# A nanobody against a Flavobacterium lipocalin-like protein

A glutamine stands out at this site on a lipocalin-like protein from Flavobacterium. It is a polar side chain set among strands rich in phenylalanine, leucine and isoleucine, with glutamates nearby. The binder is a 118-residue nanobody, numbered sequentially along its chain rather than by an antibody scheme.

Target sequence: MNNLKITFLLLFILTNLKSVAQNSNAEKILGCWIFKELQFSEQVDFAEELNKNAKNTVVCFTPDGNFTNTKSGVESNKINGTYKISEDGKTIIQKSDISSENEDESAEIHSIDDKLLVFKLEFGKMVFERK

Starting nanobody: QVKLEESGGGLVQAGGSLRLSCAASGSFRKMVAFGWFRQAPGKEREFVADIFRPFNFIYYADSVKGRFTIYRDNYKNTVYLQMNSLKPEDTAVYYCNAQGSKNGKMYWGQGTQVTVSS

Folding the sequences together gives this model.
Amino acid sequence: MNNLKITFLLLFILTNLKSVAQNSNAEKILGCWIFKELQFSEQVDFAEELNKNAKNTVVCFTPDGNFTNTKSGVESNKINGTYKISEDGKTIIQKSDISSENEDESAEIHSIDDKLLVFKLEFGKMVFERK
Amino acid sequence: QVKLEESGGGLVQAGGSLRLSCAASGSFRKMVAFGWFRQAPGKEREFVADIFRPFNFIYYADSVKGRFTIYRDNYKNTVYLQMNSLKPEDTAVYYCNAQGSKNGKMYWGQGTQVTVSS
């Protein structure tokens, strides 16, 4: 009886510590990031056009769980939405205000540091620089 | 691979509105971006609007900014182009485009005619 209660308490503590430790990406992602590059895993015919179209995109994440994206200096292109970082810290889950009412979008967080925010997608990587 | 079918084109008076739909079948969730292009007679195909997957990054051609709205419905596998305040110069065949993550393929629909009368 006492060993089962102790084992349960230790498991509860370990799961909570793991959850807290994996939320560091939720702090690192805060602020604004400017699009740098779409990196494709394979050679793609449209790579230059896609990179050109995404040039000057700025995405910002706020502590209240909101994001915005804009093309630099163009307010009429502003998109608002909400985001969350998964409990394991490895996934961003987001919903923009203009998307369908029902399905969230997700992307894997490859890395976040002082300079770069990198998402991993099926096609390769999407790279942003801290603004 | 994905197959694209546009609908919603037609004849409309200047100042009017139309909504184009692009129904996708197949690998909708494997596409990195969806977009709309248009081609007027005797002109090259030109970009209209584009929407990227993870955060719905949206880009409009200057000529349609503020009048056209692109959006996506993942449940219906459909991309829309809401066209407001239409002008005669918007007359063109409108093509849906999907840009895949594998093999670098660009997929095109057959197009839908939009005609704006003055």

Every structure and binding outcome here is computed, and none is measured.

That glutamine is the target's Gln94, and the nanobody meets it with CDR2. CDR1 and framework residues lie against the target's Glu103 and Glu105, while CDR3 approaches Phe46. Each step makes one or more replacements in the running best, which at first is the starting nanobody.

## Step 1: F55Y

The binder's Phe55, in CDR2, sits among the target's Phe61, Phe67, Ile92, Gln94 and Phe119, with a backbone hydrogen bond to Asn69. The F55Y variant is predicted to bind more weakly than the running best, and is set aside. It cannot be placed reliably on the target, so there are no new contacts to read. Presumably this largely nonpolar pocket has little room for a hydroxyl.

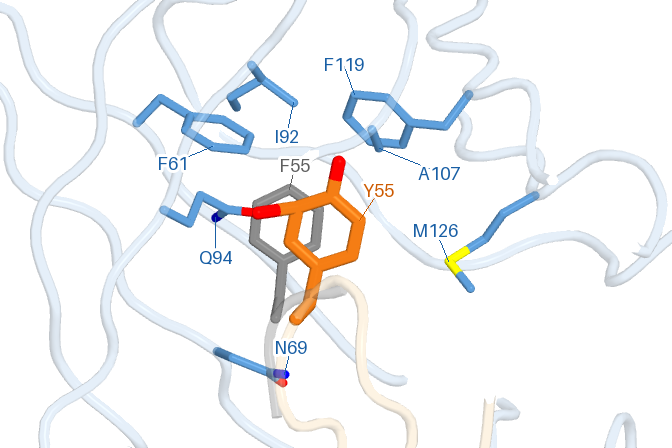
F55Y near the target's Phe61, Ile92, Gln94 and Phe119, with the old side chain gray, the new one orange and target residues blue. Each close-up shows one of several predicted models, with close polar atoms joined by dashes; the text counts only contacts that most of the models share.

## Step 2: I58L

Ile58, also in CDR2, rests against the target's Ile79 and Ile98. In the model, I58L seems not to matter for binding, so isoleucine stays. Leucine keeps Ile79 and loses Ile98, while the binder's Asp73 is no longer close to the like-charged Glu101. Either branched side chain apparently suits this greasy patch.

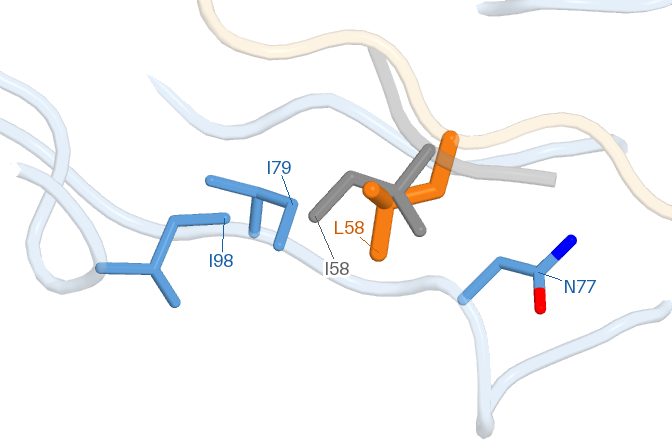
I58L beside the target's Asn77, Ile79 and Ile98.

## Step 3: R29K, F55D and S101D

Arg29 in CDR1 forms a salt bridge with the target's Glu103, Phe55 occupies its pocket, and Ser101 in CDR3 grazes Glu122 and Phe123. With R29K, F55D and S101D together, the predicted outcome is a large decline, and none is kept. No dependable binding geometry emerges. Burying a carboxylate at 55 is the obvious suspect, though an aspartate near Glu122 could also cost something.

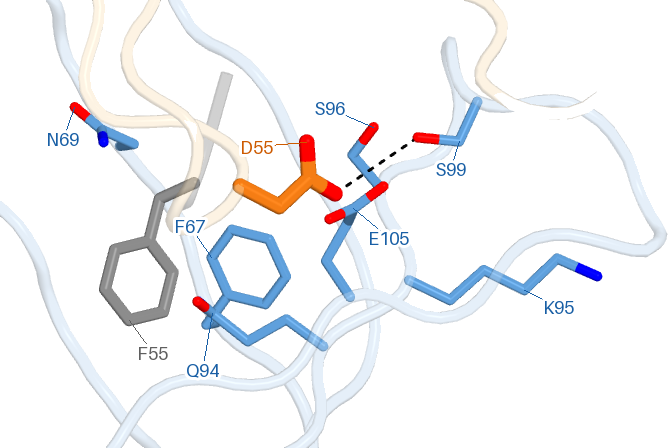
F55D with the target's Phe67, Asn69, Gln94 and Ser96.

## Step 4: P54I

Pro54 in CDR2 touches the target's Leu121 and Met126, and its backbone hydrogen-bonds to Gln94. In silico, P54I improves affinity, and the variant becomes the running best. Isoleucine contacts Ala107 and Met126. The binder's Phe57 gains Val59, while its Phe52 loses Leu50. A larger aliphatic side chain probably fits this surface better, and removing proline may also let the loop settle.

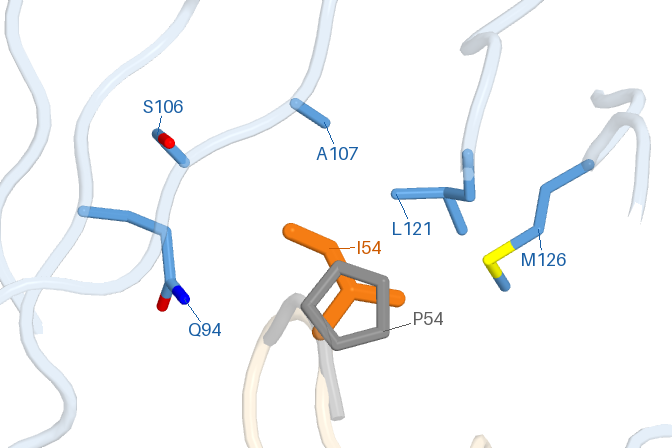
P54I among the target's Gln94, Ala107, Leu121 and Met126.

## Step 5: Q99L and S101R

In CDR3, Gln99 just brushes the target's Leu50, and Ser101 has no consistent partner. The model estimates that Q99L with S101R boosts binding, and both are carried forward. Leu99 lies against Phe123, and Arg101 forms a salt bridge with Glu105. Each seems to give an underused position a chemically suitable partner, but their contributions cannot be separated here.

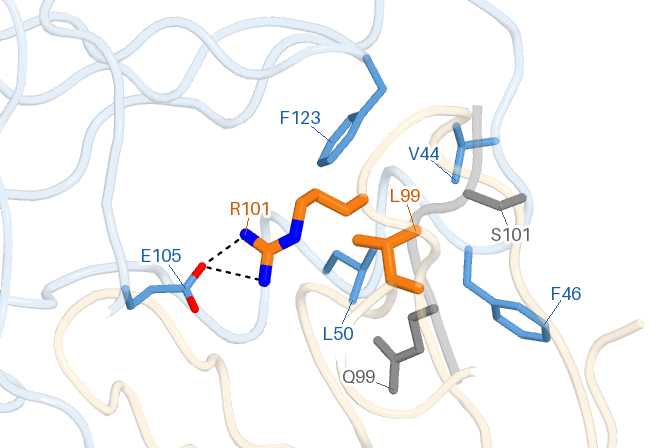
Q99L and S101R with the target's Phe46, Leu50, Glu105 and Phe123.

## Step 6: F55G

Phe55 holds its usual side-chain contacts, and its backbone now bonds to both Asn69 and Gln94 of the target. The F55G variant is a far weaker predicted binder than the running best and is dropped. The model finds no trustworthy placement for it. Glycine would leave the pocket empty and loosen the loop, which suggests that the ring anchors the complex.

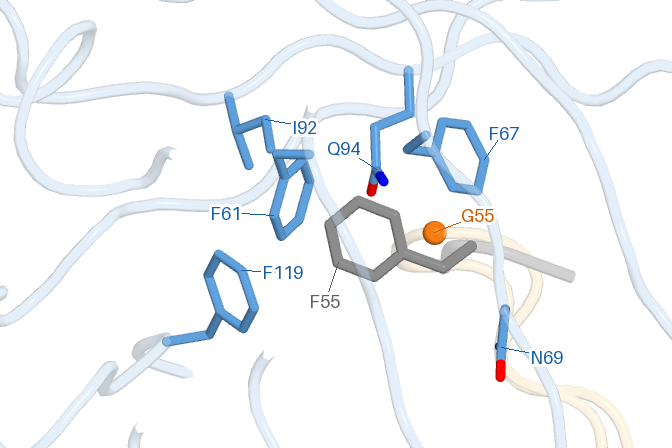
F55G with the target's Phe61, Phe67, Ile92 and Phe119.

## Step 7: N56G

Asn56 in CDR2 currently makes only glancing contact with the target's Asn69 and Ile79. N56G appears to make no difference to computed binding, and asparagine remains. Glycine skims the same residues, plus Ser96 and Ile98. The binder's Ile51, Ile54 and Phe57 gain contacts, while its Leu99 loses Phe123. In this background the asparagine seems to contribute little.

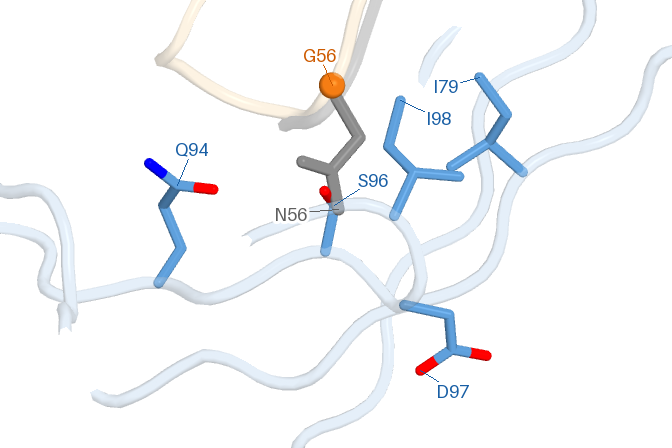
N56G near the target's Ile79, Ser96 and Ile98.

## Step 8: F55I, F57G and L99F

Phe55 fills its pocket, Phe57 in CDR2 covers the target's Thr57, Val59, Asn69 and Phe128, and Leu99 meets Phe123. Combining F55I, F57G and L99F brings a steep decline in predicted binding, so the running best stands.

Ile55 reaches Val59, Phe119 and Phe128 but misses Phe61, Phe67 and Ile92, and Gly57 hardly engages the target. Phe99 adds Phe40 and Val44. The surface lost in CDR2 probably outweighs anything gained in CDR3.

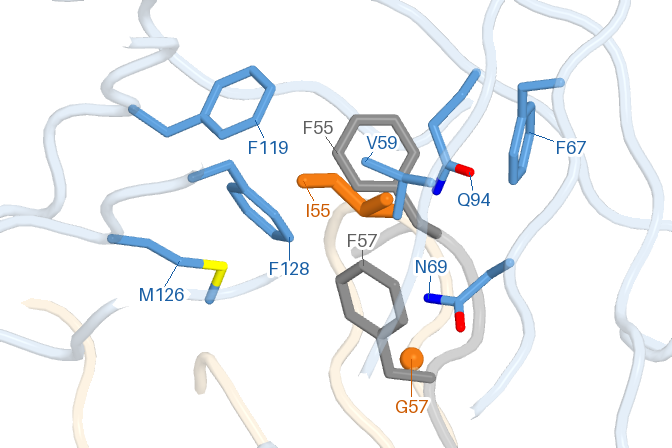
F55I and F57G with the target's Val59, Phe67, Phe119 and Phe128.

## Step 9: L99F, G100T and G104L

In CDR3, Leu99 contacts the target's Phe123, Gly100 grazes it, and Gly104 grazes both it and Val44. With L99F, G100T and G104L, computed affinity falls relative to the running best, and all three are discarded.

Phe99 meets Phe40, Val44 and Leu50, Leu104 meets Glu42 and Phe123, and Thr100 finds no lasting partner. The binder's Arg29 loses its salt bridge to Glu103. That loss, or strain from replacing two glycines, may cancel the added contact.

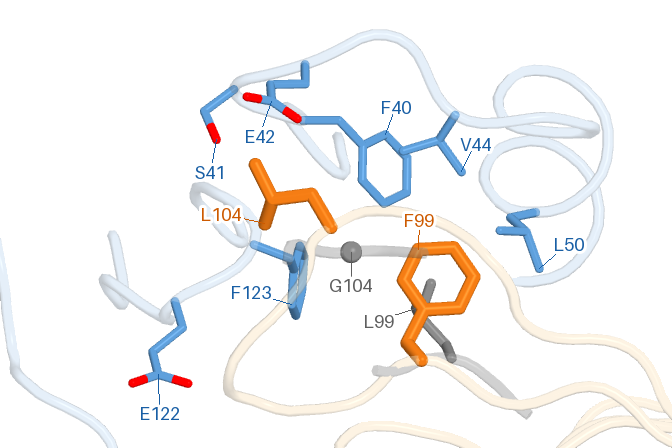
G104L and L99F with the target's Phe40, Glu42, Val44, Leu50 and Phe123.

## Step 10: F55Q and Y59L

Phe55 is in its pocket, and Tyr59 in CDR2 lies along the target's Asn53, Ala54 and Thr57, hydrogen-bonding to the last. The model estimates that F55Q with Y59L diminishes binding, and neither is retained. Gln55 hydrogen-bonds to Gln94 and touches Phe119 but gives up the other pocket residues, while Leu59 loses Thr57. Pairing with the target's glutamine seems poor compensation, although either replacement could contribute to the decline.

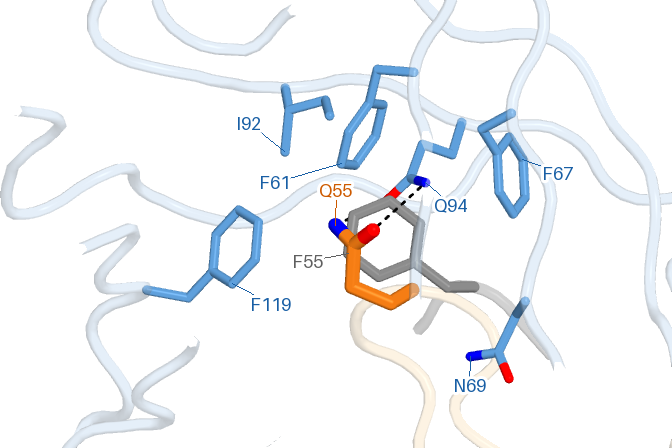
F55Q with the target's Phe61, Phe67, Gln94 and Phe119.

## Step 11: V32F

Val32 in CDR1 touches the target's Phe123. The V32F variant is predicted to be a stronger binder and takes over as the running best. The ring spans Leu121 and Phe123, while the binder's Phe57 gains Met126 and its Leu99 gains Phe40. Phenylalanine likely covers nonpolar surface that valine is too short to reach.

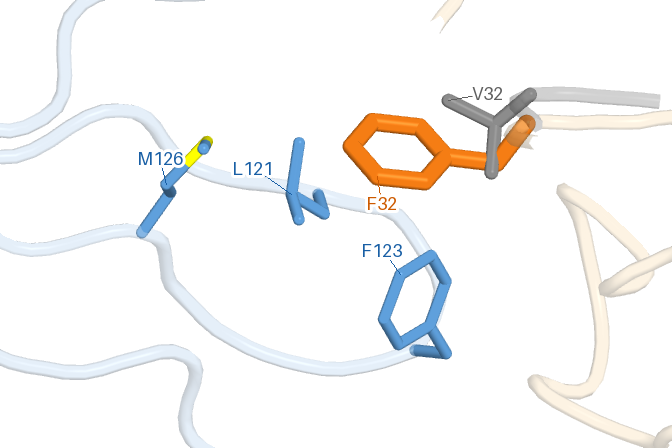
V32F beside the target's Leu121, Phe123 and Met126.

## Step 12: F57I

The binder's Phe57 contacts the target's Thr57, Val59, Asn69, Met126 and Phe128. F57I seems to leave modelled binding unchanged and is not adopted at this step. Isoleucine retains only Thr57, but the binder's Phe32 picks up Met126 and its Phe52 picks up Ala54. Arg72 replaces Arg101 as the salt-bridge partner of Glu105. Neighbours apparently compensate for the missing ring.

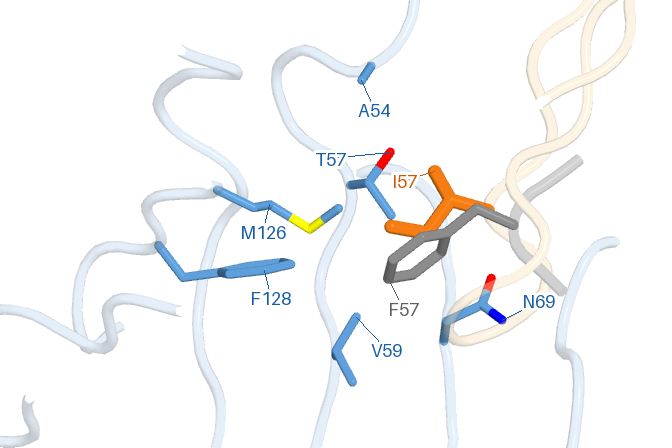
F57I with the target's Thr57, Val59, Met126 and Phe128.

## Step 13: I54F and I58M

Ile54 now touches the target's Phe119 and Met126, and Ile58 touches Ile79. For I54F with I58M, the predicted outcome is a decline, so both isoleucines stay. Phe54 adds Ile92 and Ala107, and Met58 adds Ile98, so the contacts do not explain the result. One possibility is that a second ring crowds the binder's Phe55.

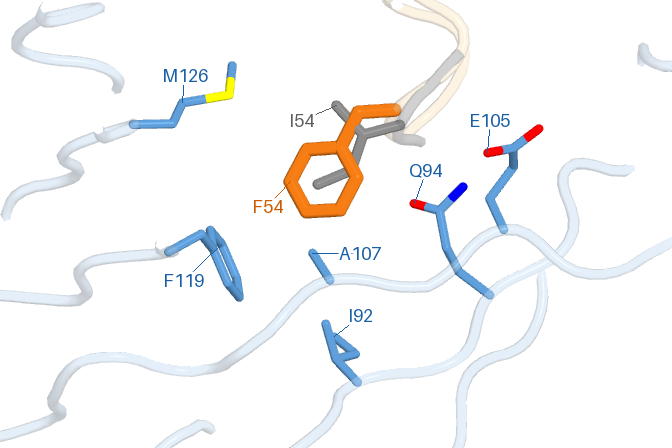
I54F among the target's Ile92, Ala107, Phe119 and Met126.

## Step 14: F52L, F57I and R101Q

Phe52 in CDR2 rests on the target's Met126, Phe57 spreads from Thr57 to Phe128, and Arg101 pairs with Glu105. In silico, F52L, F57I and R101Q together improve affinity, giving a new running best.

Leu52 only skims Leu50 and Met126, Ile57 contacts Ala54, Thr57 and Phe128, and Gln101 brushes Glu122 and Phe123. Elsewhere, the binder's Asp50 meets Asn53, its Asn56 backbone bonds to Asn69, and its Asn74 bonds to Glu105. Smaller side chains may let CDR2 seat more closely. F57I alone is neutral in step 12, so the gain appears to need at least one of the others.

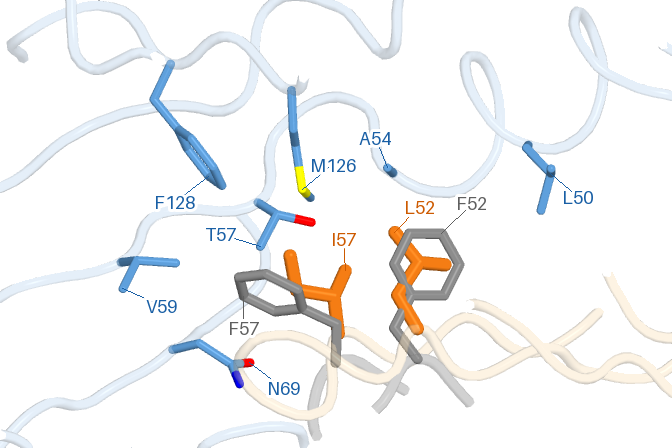
F57I and F52L with the target's Leu50, Ala54, Thr57, Met126 and Phe128.

## Step 15: F55S

Phe55 now reaches the target's Val59 and Phe128 as well as its earlier partners. The model estimates that F55S sharply diminishes binding, and phenylalanine is retained. Serine preserves the backbone bonds to Asn69 and Gln94 and adds a hydrogen bond to Gln94, but of the nonpolar residues it touches only Val59. This argues that filling the pocket matters more than adding a polar bond there.

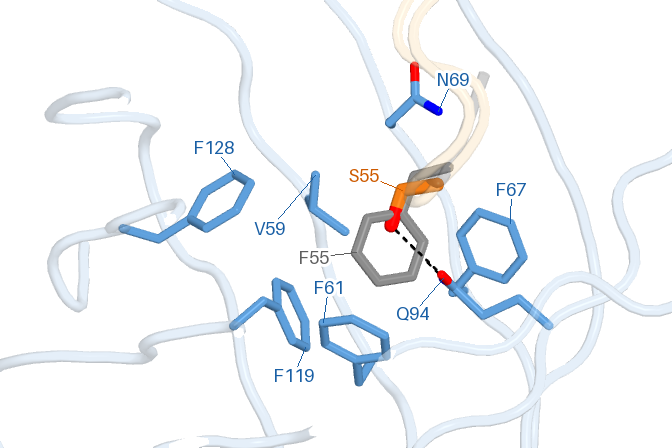
F55S with the target's Val59, Phe61, Phe67, Asn69 and Gln94.

## Step 16: F55G, Q101R and M106T

Phe55 occupies the pocket, Gln101 brushes the target's Glu122 and Phe123, and Met106 in CDR3 lightly touches Asp45, Phe46 and Leu50. The variant with F55G, Q101R and M106T is predicted to bind far more weakly and is set aside.

Arg101 forms a salt bridge with Glu122, and Thr106 contacts Phe46 and hydrogen-bonds to Asp45. Gly55 keeps only a backbone bond to Asn69. Given step 6, the vacated pocket is the likely cause.

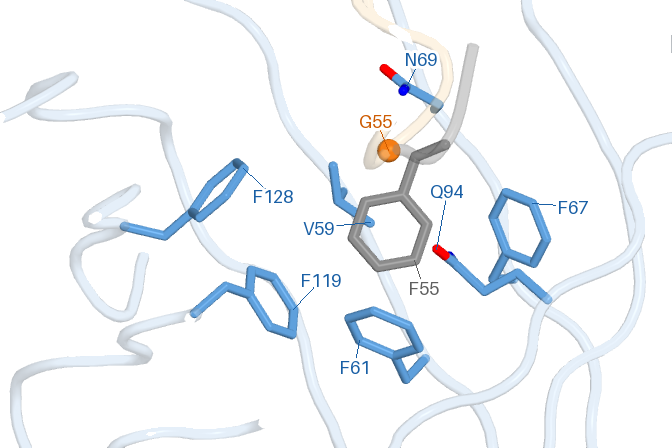
F55G with the target's Val59, Phe67, Asn69, Phe119 and Phe128.

## Step 17: K102S

Lys102 in CDR3 lies against the target's Glu122. K102S seems to have no bearing on predicted binding, and lysine stays. Serine only grazes Glu122, and the binder's Ile57 loses Ala54. The lysine makes no salt bridge there, which may be why it is dispensable.

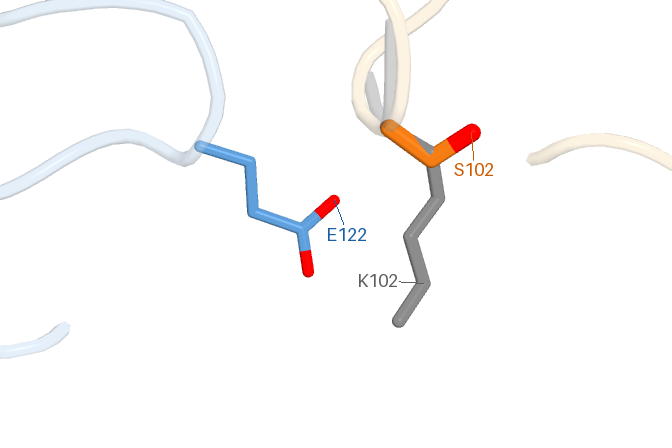
K102S beside the target's Glu122.

## The overall best design

The overall best comes from step 14 and differs from the start by V32F, F52L, P54I, F57I, Q99L and S101Q. It is predicted to bind far better than the starting nanobody, with a confidently modelled interface.

Final nanobody: QVKLEESGGGLVQAGGSLRLSCAASGSFRKMFAFGWFRQAPGKEREFVADILRIFNIIYYADSVKGRFTIYRDNYKNTVYLQMNSLKPEDTAVYYCNALGQKNGKMYWGQGTQVTVSS

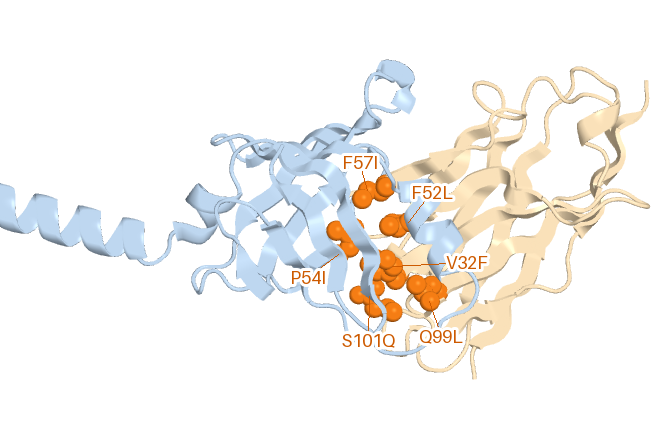
The whole final complex, with the target pale blue, the binder pale orange and side chains that differ from the start as orange spheres.

## What this target wants from a binder

Above all, the predictions favor phenylalanine at binder position 55, enclosed by the target's Val59, Phe61, Phe67, Ile92, Phe119 and Phe128, with backbone bonds to Asn69 and Gln94. Every variant that replaces it fares worse, including those with only tyrosine, serine or glycine substituted.

Around that anchor, they favor nonpolar side chains of suitable size: isoleucine at 54, phenylalanine at 32 against the target's Leu121 and Phe123, and isoleucine or leucine at 58 against Ile79. Position 57 accepts phenylalanine or isoleucine. Leucines at 52 and 99 belong to improved combinations, though neither is tested alone.

At the polar edge, the final model has the binder's Arg53, Arg72 and Asn74 engaging the target's Glu105. Arginine at 101 is not required, and positions 56 and 102 tolerate the small residues tried.

The predictions argue against emptying the pocket or putting polar groups into it, and peripheral salt bridges do not make up for that loss. Extra bulk also calls for caution, since the combinations with phenylalanine at 54 or 99 gain contacts at those positions yet lose predicted affinity.